Side-chain requirements for a nanobody against a Sphingobium Roadblock/LAMTOR2 protein

A surface built largely from β-strands and small side chains poses a chemical problem: a binder must cover scattered nonpolar groups without leaving nearby polar atoms stripped of water and short of partners. This site on a Roadblock/LAMTOR2 domain-containing protein from Sphingobium mixes alanine, valine and methionine with serine, histidine and a few charged residues, and loops border its strands.

The target sequence, which may be one domain of the protein, is: MSDVKGASNNAVEMMDGAVCHFMGSGMVAITSIDDEGASQAAVMGADVMGAAVNAYRAGSGDGSVGAWSYRFMGGDVIALVNREVAHSSAVVTVGDLEQALAEAA

The starting nanobody (VHH) is: QVQLQESGGGLVQAGGSLRLSCAGSGRTSRIVLMAWFRQAPGKEREFVSSITIGNSATVYRDSVKGRFTIARDNAANAVYLQMNSLKPEDTAVYYCAAILVREKESYWGQGTQVTVSS

Co-folded model of the target and the binder:
């Protein structure tokens, strides 16, 4: 059984057709389509998502973890942007991140 | 649906090099990310490296940074993993995976064995 057609139980749908894939080893890939219609992937440690959620719940505002910035875009929407890699970003809700973190645990 | 075929594995002495290849076929136009994983006996599968297809952005696990390089072939739906300065701890079955935009499914190859002898 060598050809695995993965119906992956290790993925969670997020806003606007974004999908979070759990890659193991504390890594996730959030795939999406940007405003220009281009496909993109944000590959990050789960700790980046956790930091963004914690900042939202604490009301502490925008921040960063390593090369990643998280910015609150209004309401419960968060932009995750890699400052060192072009086109490495995701726009998601707090609820999306919380669900992804719970599924990763 | 996408099919992935890995090749290039084998036996190599510590300090040596191998180049793994992964070729995609089928409906490959929606692939947004290709990645390498590995699994050693008795261990959980672990992420090794990834490349985003549109912008060629790369990510590596810390333990392989500077030794492994992922790259894509511009003329094909193929990616390569150049593995240099190999260590016995790199011994594993290496798997190629593809992630398509807007899909929860990921697609995996059969794996190729890499064995690094001391």
């Amino acid at each position: 059984m060598s050809d695995v057609k993965g119906a992956s139980n290790n993925a969670v749908e997020m806003m606007d057709g974004a999908v979070c894939h759990f890659m193991g080893s504390g890594m996730v890939a959030i795939t999406s389509i940007d405003d220009e219609g281009a496909s993109q992937a944000a590959v990050m440690g789960a700790d980046v998502m956790g930091a963004a959620v914690n900042a939202y719940r604490a009301g502490s505002g925008d921040g960063s973890v390593g090369a990643w910035s998280y910015r609150f875009m209004g309401g419960d929407v968060i932009a995750l942007v890699n400052r060192e890699v072009a086109h490495s970003s995701a726009v998601v809700t707090v609820g999306d991140l919380e669900q992804a973190l719970a599924e990763a645990a | 649906q996408v099919q992935l075929q890995e090749s290039g594995g084998g036996l190599v002495q510590a300090g040596g090099s191998l180049r793994l290849s992964c070729a995609g076929s089928g409906r490959t136009s929606r692939i947004v990310l290709m990645a390498w994983f590995r699994q050693a006996p008795g261990k959980e599968r672990e992420f090794v490296s990834s490349i985003t297809i549109g912008n060629s952005a790369t990510v590596y696990r810390d333990s392989v940074k500077g030794r492994f390089t992922i790259a894509r072939d511009n003329a094909a739906n193929a990616v390569y993993l150049q593995m240099n300065s190999l260590k016995p701890e790199d011994t594993a079955v290496y798997y190629c995976a593809a992630i398509l935009v807007r899909e929860k499914e990921s697609y995996w190859g059969q794996g190729t064995q890499v064995t690094v002898s001391s």

Every statement about binding rests on a prediction, so structures and outcomes alike are computed, not measured. Residues are numbered sequentially along each chain, not by an antibody scheme, and belong to the binder unless marked as the target's.

In the starting design, V32 of CDR1 rests against target T31, S39 and Q40, and L33 against target A41. Framework F37 and F47 meet target M23. In CDR2, N55 hydrogen-bonds to the backbone of target A86, and V59 covers target V43. CDR3 reaches from target I33 past H21 to the target's N-terminal segment. This design is the first lead, and each variant is made from and compared with the current lead.

Variant 1 combines T52→W and G54→S in CDR2 with S106→V in CDR3, and ranks lower. In the lead, T52 grazes target A41, G54 has no stable partner, and S106 shares a backbone hydrogen bond with target G6. The variant cannot be placed reliably on the target, so contacts do not reveal which edit is responsible.

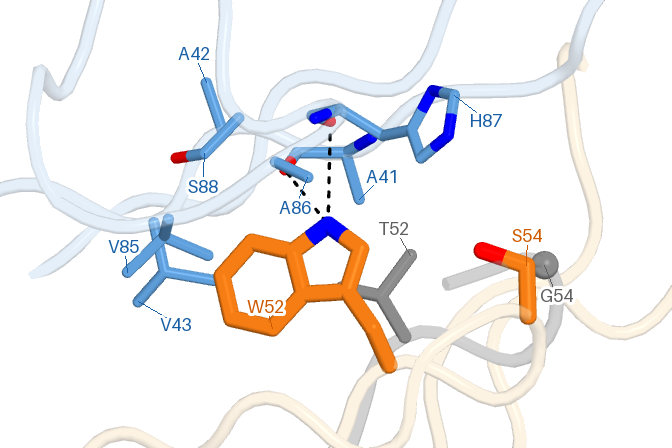
T52→W and G54→S near target A41, V43 and H87, with old side chains gray, new ones orange and target residues blue. Only one of the repeated predictions is pictured each time, with dashes for its possible hydrogen bonds; the text counts only contacts that most of the models share.

Variant 2, with E105→D and Y107→F in CDR3, is predicted to be harmful. E105 lightly contacts target K5, G6 and H21, whereas the shorter aspartate reaches only H21. Phenylalanine lacks tyrosine's faint contact with target V4, and V101 comes away from target S32. These small losses may add up, although both edits are chemically conservative.

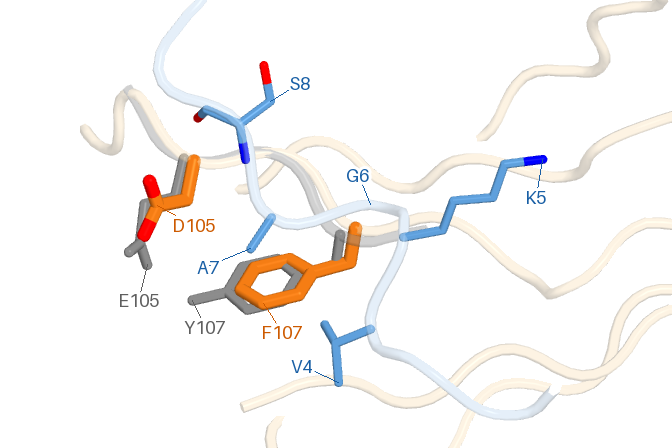
E105→D and Y107→F beside target V4 through S8.

Variant 3 carries T52→W, E105→H and S106→V, and ranks far lower. The original residues supply light contacts and the backbone bond to target G6. No dependable binding geometry emerges for their replacements. Two edits are shared with variant 1, but neither variant separates their effects.

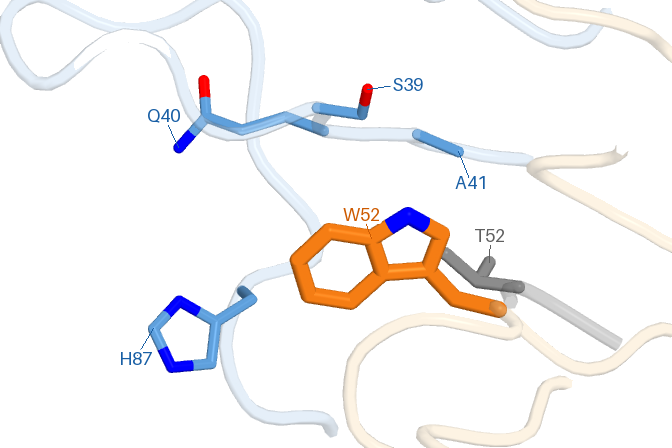
T52→W with target S39, Q40, A41 and H87.

The pairing of T52→A and K104→R in variant 4 is predicted to be very harmful. In the lead, T52 only brushes target A41, while K104 of CDR3 lies against target A11 and E13. Arginine keeps the positive charge but ends in a broader, flat group. That shape might fit poorly, though the modelled complex is too uncertain to distinguish this from an effect of alanine.

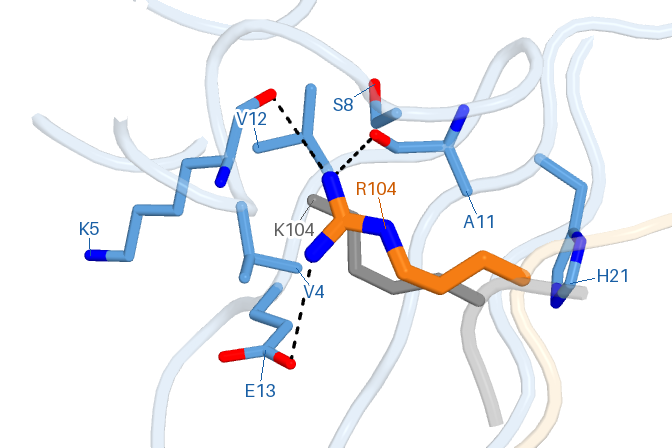
K104→R near target A11, V12, E13 and H21.

Variant 5 brings together G54→S, E105→H and S106→V, and ranks higher. Serine adds a hydroxyl where glycine had no side chain, and position 54 now hydrogen-bonds to the backbone of target S39. H105 skims target S8, and V106 trades the bond to target G6 for light contact with target S8 and H21. L33 leaves target A41. The new CDR2 bond plausibly helps, but no edit is isolated. All three pass into the current lead.

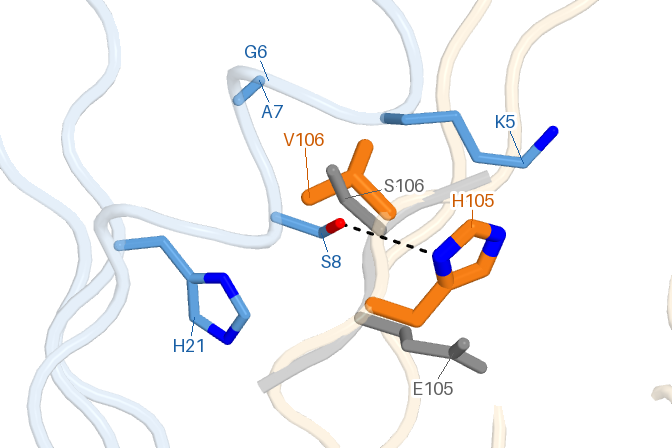
E105→H and S106→V beside target G6, S8 and H21.

With T52→I and V106→A, variant 6 ranks far lower. Isoleucine sits more fully against target A41 than threonine does, while alanine gives up valine's slight contacts with target S8 and H21. The extra packing may not repay the loss of the threonine hydroxyl or the shortening in CDR3, but these modest changes hardly explain so large a drop.

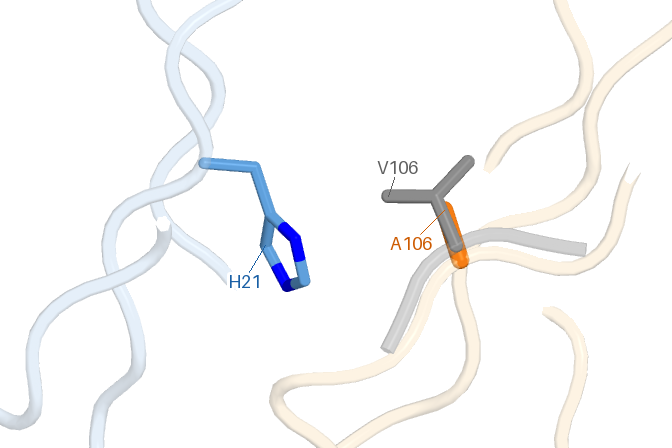
V106→A and target H21.

Variant 7 introduces V32→Y and L33→R in CDR1 along with T52→I, and is predicted to be strongly harmful. In the current lead, V32 fits against target T31, S39 and Q40, and L33 now rests on target V43. An aromatic ring and a long cation may be hard to accommodate where aliphatic groups sat, although there is no trustworthy pose to confirm this.

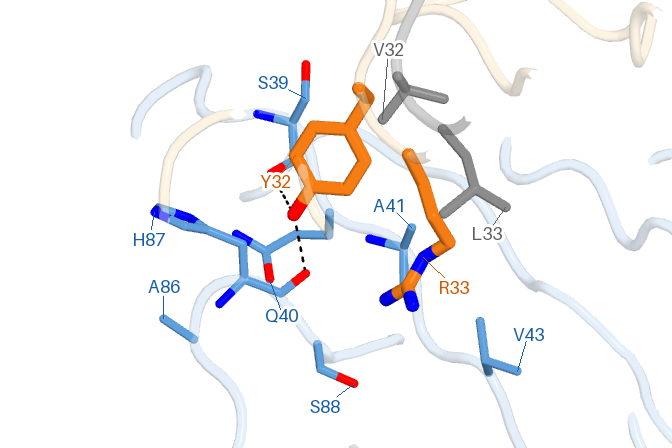
V32→Y and L33→R near target S39, Q40, A41 and V43.

Variant 8, made of V59→I and K104→H, ranks far below the current lead. It alters both the CDR2 contact with target V43 and the CDR3 contact with target A11 and E13. Histidine is shorter than lysine and mostly neutral, so it may suit the glutamate less well. The binder's placement is unresolved, however, and the extra bulk at position 59 could also matter.

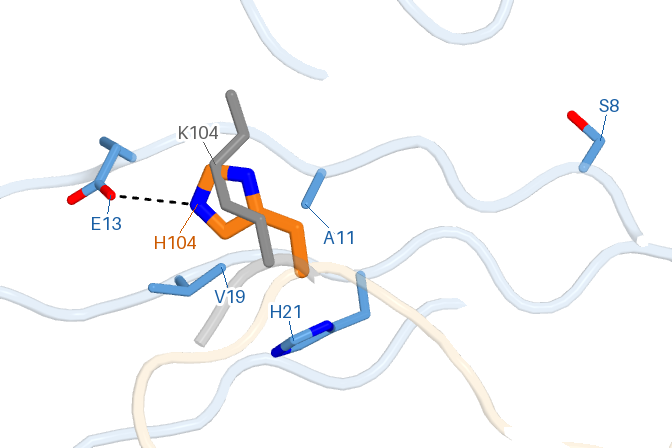
K104→H among target A11, E13, V19 and H21.

In variant 9, L33→I and R102→G are together predicted to be harmful. Position 33 switches from target V43 to A41. In CDR3, R102 had lain against target I33, whereas glycine makes only glancing contact with target G17, V19 and T31. Removing arginine's long side chain probably costs packing and may loosen the loop.

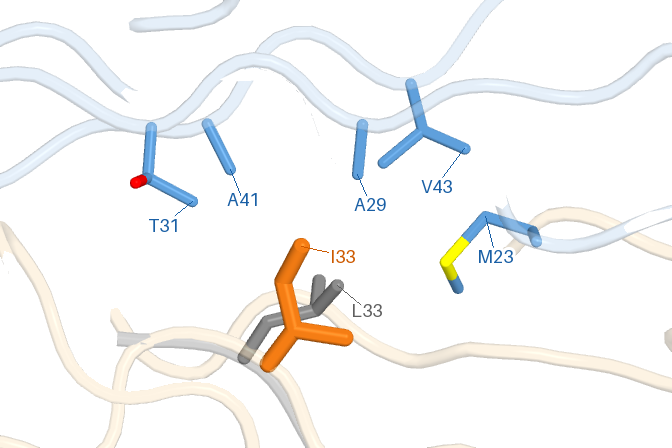
L33→I with target M23, T31, A41 and V43.

Variant 10 makes the edits T52→V, S54→A and H105→E, and ranks lower. Valine gains packing with target A41, but alanine, lacking a hydroxyl, loses the hydrogen bond to the backbone of target S39. The restored E105 brushes target H21 in place of S8. The result fits a useful role for S54 without proving one.

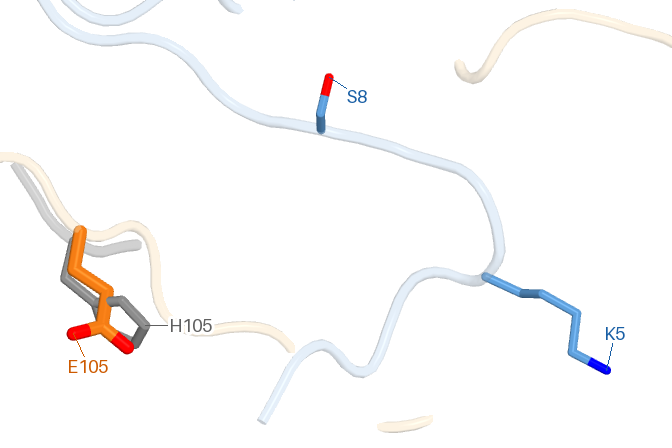
H105→E beside target K5 and S8.

Two CDR2 edits, S50→W and N55→L, leave variant 11 ranking far lower. Tryptophan expands a marginal contact with target V43 into packing against target M23 and V43. Leucine meets target H87 but loses asparagine's bond to the backbone of target A86. Elsewhere, V32 parts from target Q40 and F47 from target M23, suggesting that the new nonpolar contacts come at the expense of established ones.

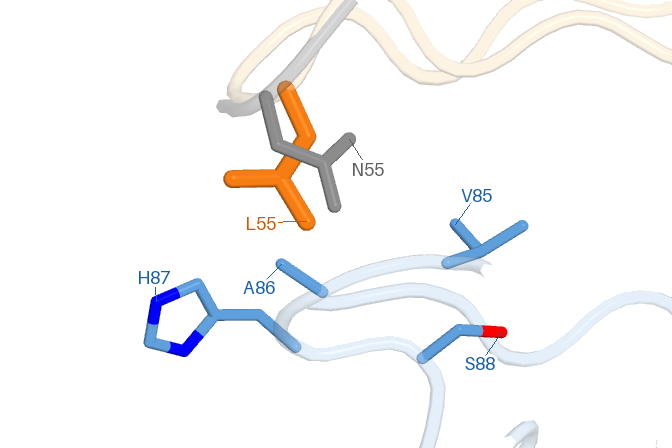
N55→L at the target loop from V85 to S88.

Variant 12 pairs T52→N with H105→E and is predicted to be harmful. Asparagine forms a hydrogen bond to the backbone of target H87, and E105 again grazes target H21. L33 regains target A41 and N55 meets target H87, but V32 loses target Q40, and both the S54 bond and the V101 packing at target S39 disappear. The binder appears to gain at the target loop while giving up more along the strand.

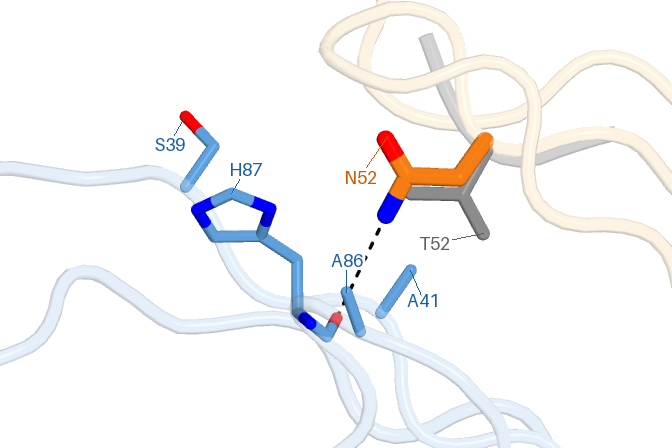
T52→N near target S39, A41, A86 and H87.

Variant 13, with A35→T in CDR1 and L100→Y in CDR3, ranks higher. Threonine is a little larger than alanine and turns a slight contact with target M23 into packing. Tyrosine just reaches target T31, where leucine had no consistent partner. Either edit may fill spare room at the interface, and both are carried forward.

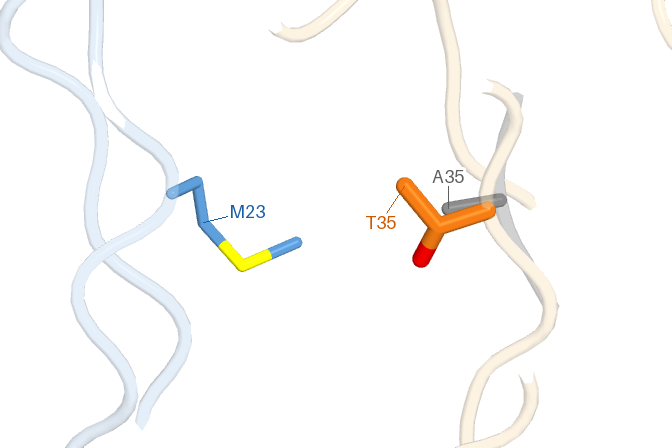
A35→T next to target M23.

The edits V32→Q and I99→Q in variant 14 are predicted to be very harmful. Q32 keeps contact with target S39 and Q40 and hydrogen-bonds to their backbone, but loses target T31. In CDR3, Q99 lies against target H21 and M23 as isoleucine did, and K104 gains target V19. A likely explanation is that removing water from two amides costs more than the new bonds return.

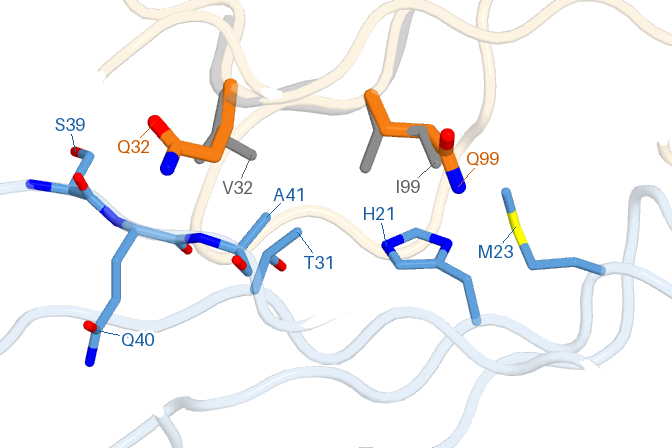
V32→Q and I99→Q with target H21, M23, T31, S39 and Q40.

Variant 15 combines V59→I with R102→W and ranks far lower. Isoleucine retains target V43, while tryptophan retains target I33 and adds target G17, so the contacts do not explain the decline. Arginine's charge or flexibility may matter, but V59→I also appears in variant 8 and could contribute to both outcomes.

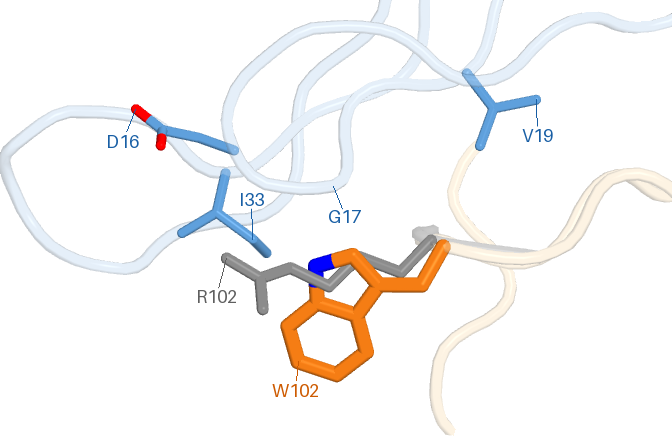
R102→W near target D16, G17, V19 and I33.

For variant 16, comprising L33→I, V101→G and R102→F, the predicted effect is strongly harmful. In the current lead, L33 contacts target V43, V101 nestles against target S32, I33 and S39, and R102 also covers target I33. The variant has no well-defined pose. Glycine removes a packing side chain and frees the backbone, which could unsettle CDR3, though the other edits may share the blame.

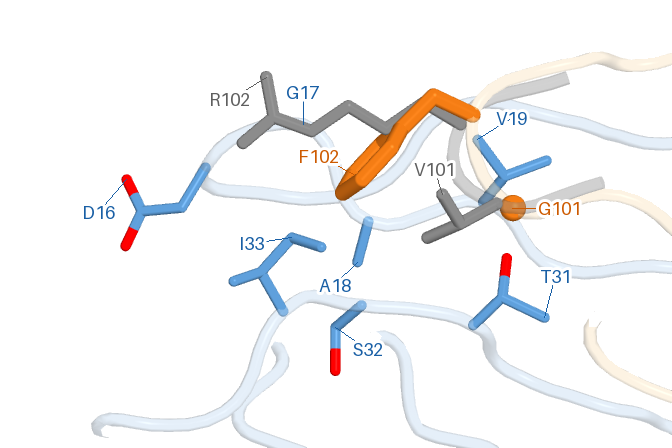
V101→G and R102→F beside target G17, T31, S32 and I33.

Variant 17 changes CDR3 through K104→Y and V106→I, and ranks far lower. Tyrosine keeps target A11 and E13, adds target V19 and hydrogen-bonds to the glutamate. Isoleucine stays peripheral, brushing target N9 as well as H21. Lost contacts cannot account for this result, but losing a positive charge beside target E13 might.

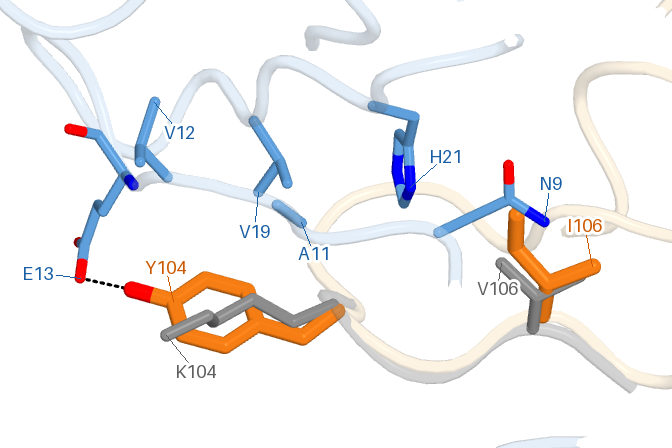
K104→Y and V106→I among target N9, A11, E13, V19 and H21.

Variant 18 joins R30→G in CDR1 to T52→W and is predicted to be helpful. Position 30 makes no lasting contact in either form. Where threonine only grazed target A41, tryptophan lies against target A41, V43, V85, H87 and S88 and hydrogen-bonds to the backbone of target A41 and H87. S54 exchanges its bond to target S39 for one to target H87. R102 gains packing with target G17 and a backbone hydrogen bond to target T31, while L33 loses target V43 and T35 loses target M23.

The large ring appears to bridge strand and loop, although a contribution from R30→G cannot be excluded. Because T52→W also occurs in the lower-ranking variants 1 and 3, its value probably depends on the surrounding sequence. Both edits enter the current lead.

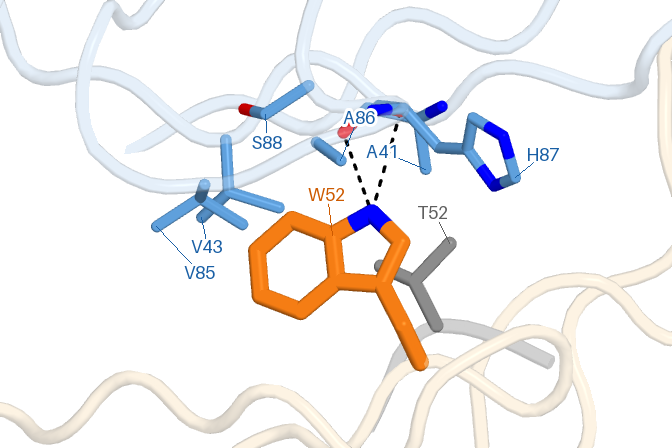
T52→W with target A41, V43 and V85 through S88.

Variant 19, carrying R102→G and K104→Q, ranks far lower. Glycine preserves the backbone bond to target T31 but forfeits arginine's packing with target G17, A18, S32 and I33. Neutral glutamine keeps target A11 and V19 while losing target V12 and E13. W52 also comes away from target H87 and S88, which suggests that CDR3 helps hold CDR2 in position.

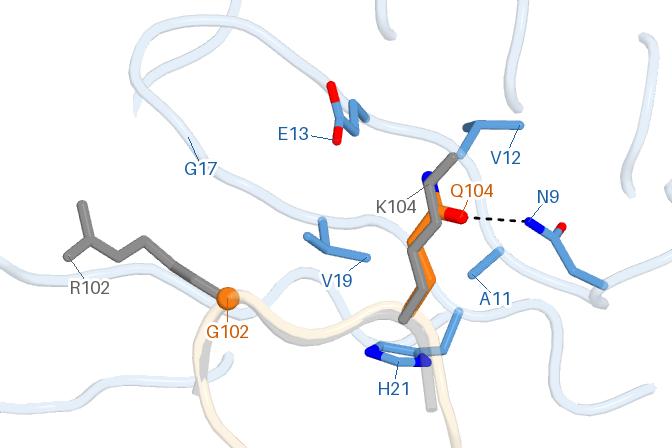
R102→G and K104→Q near target A11, V12, E13, G17 and V19.

The best design overall is variant 18, which ranks far higher than the start and has a confidently predicted interface. It carries R30→G, A35→T, T52→W, G54→S, L100→Y, E105→H and S106→V.

Its sequence is: QVQLQESGGGLVQAGGSLRLSCAGSGRTSGIVLMTWFRQAPGKEREFVSSIWISNSATVYRDSVKGRFTIARDNAANAVYLQMNSLKPEDTAVYYCAAIYVREKHVYWGQGTQVTVSS

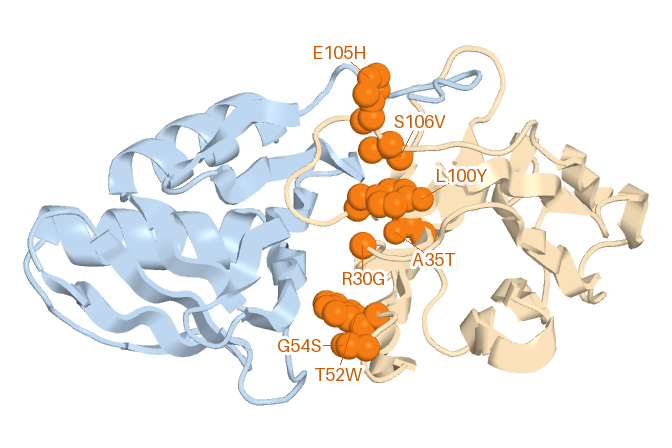
The whole final complex, with the target pale blue, the binder pale orange and side chains that differ from the start as orange spheres.

The predictions favor a binder that covers the target's strands with nonpolar side chains of moderate size. V32 and V101 sit around target T31 and S39, L33 on target A41, V59 on target V43 and I99 on target H21. The framework aromatics F37 and F47 cover target M23, and V106 and W108 meet the target's N-terminal segment. Between the strand bearing target A41 and the loop bearing target H87, the favored arrangement is tryptophan at position 52, in this sequence context, with small hydrogen-bonding residues at 54 and 55. In CDR3, long, flexible cations are favored: R102 across target I33 and K104 beside target E13, with backbone hydrogen bonds from positions 102 and 103 to target T31 and H21.

The predictions disfavor variants that put glycine at 101 or 102, replace R102 or K104, bring glutamine into 32 and 99, or add bulk at 32 and 33, at 50 or at 59. Since every variant combines edits, these are patterns and not isolated effects. Added contacts and hydrogen bonds do not by themselves improve predicted binding, and they look most useful when the nonpolar cover over the strands and the charged side chains at 102 and 104 are kept.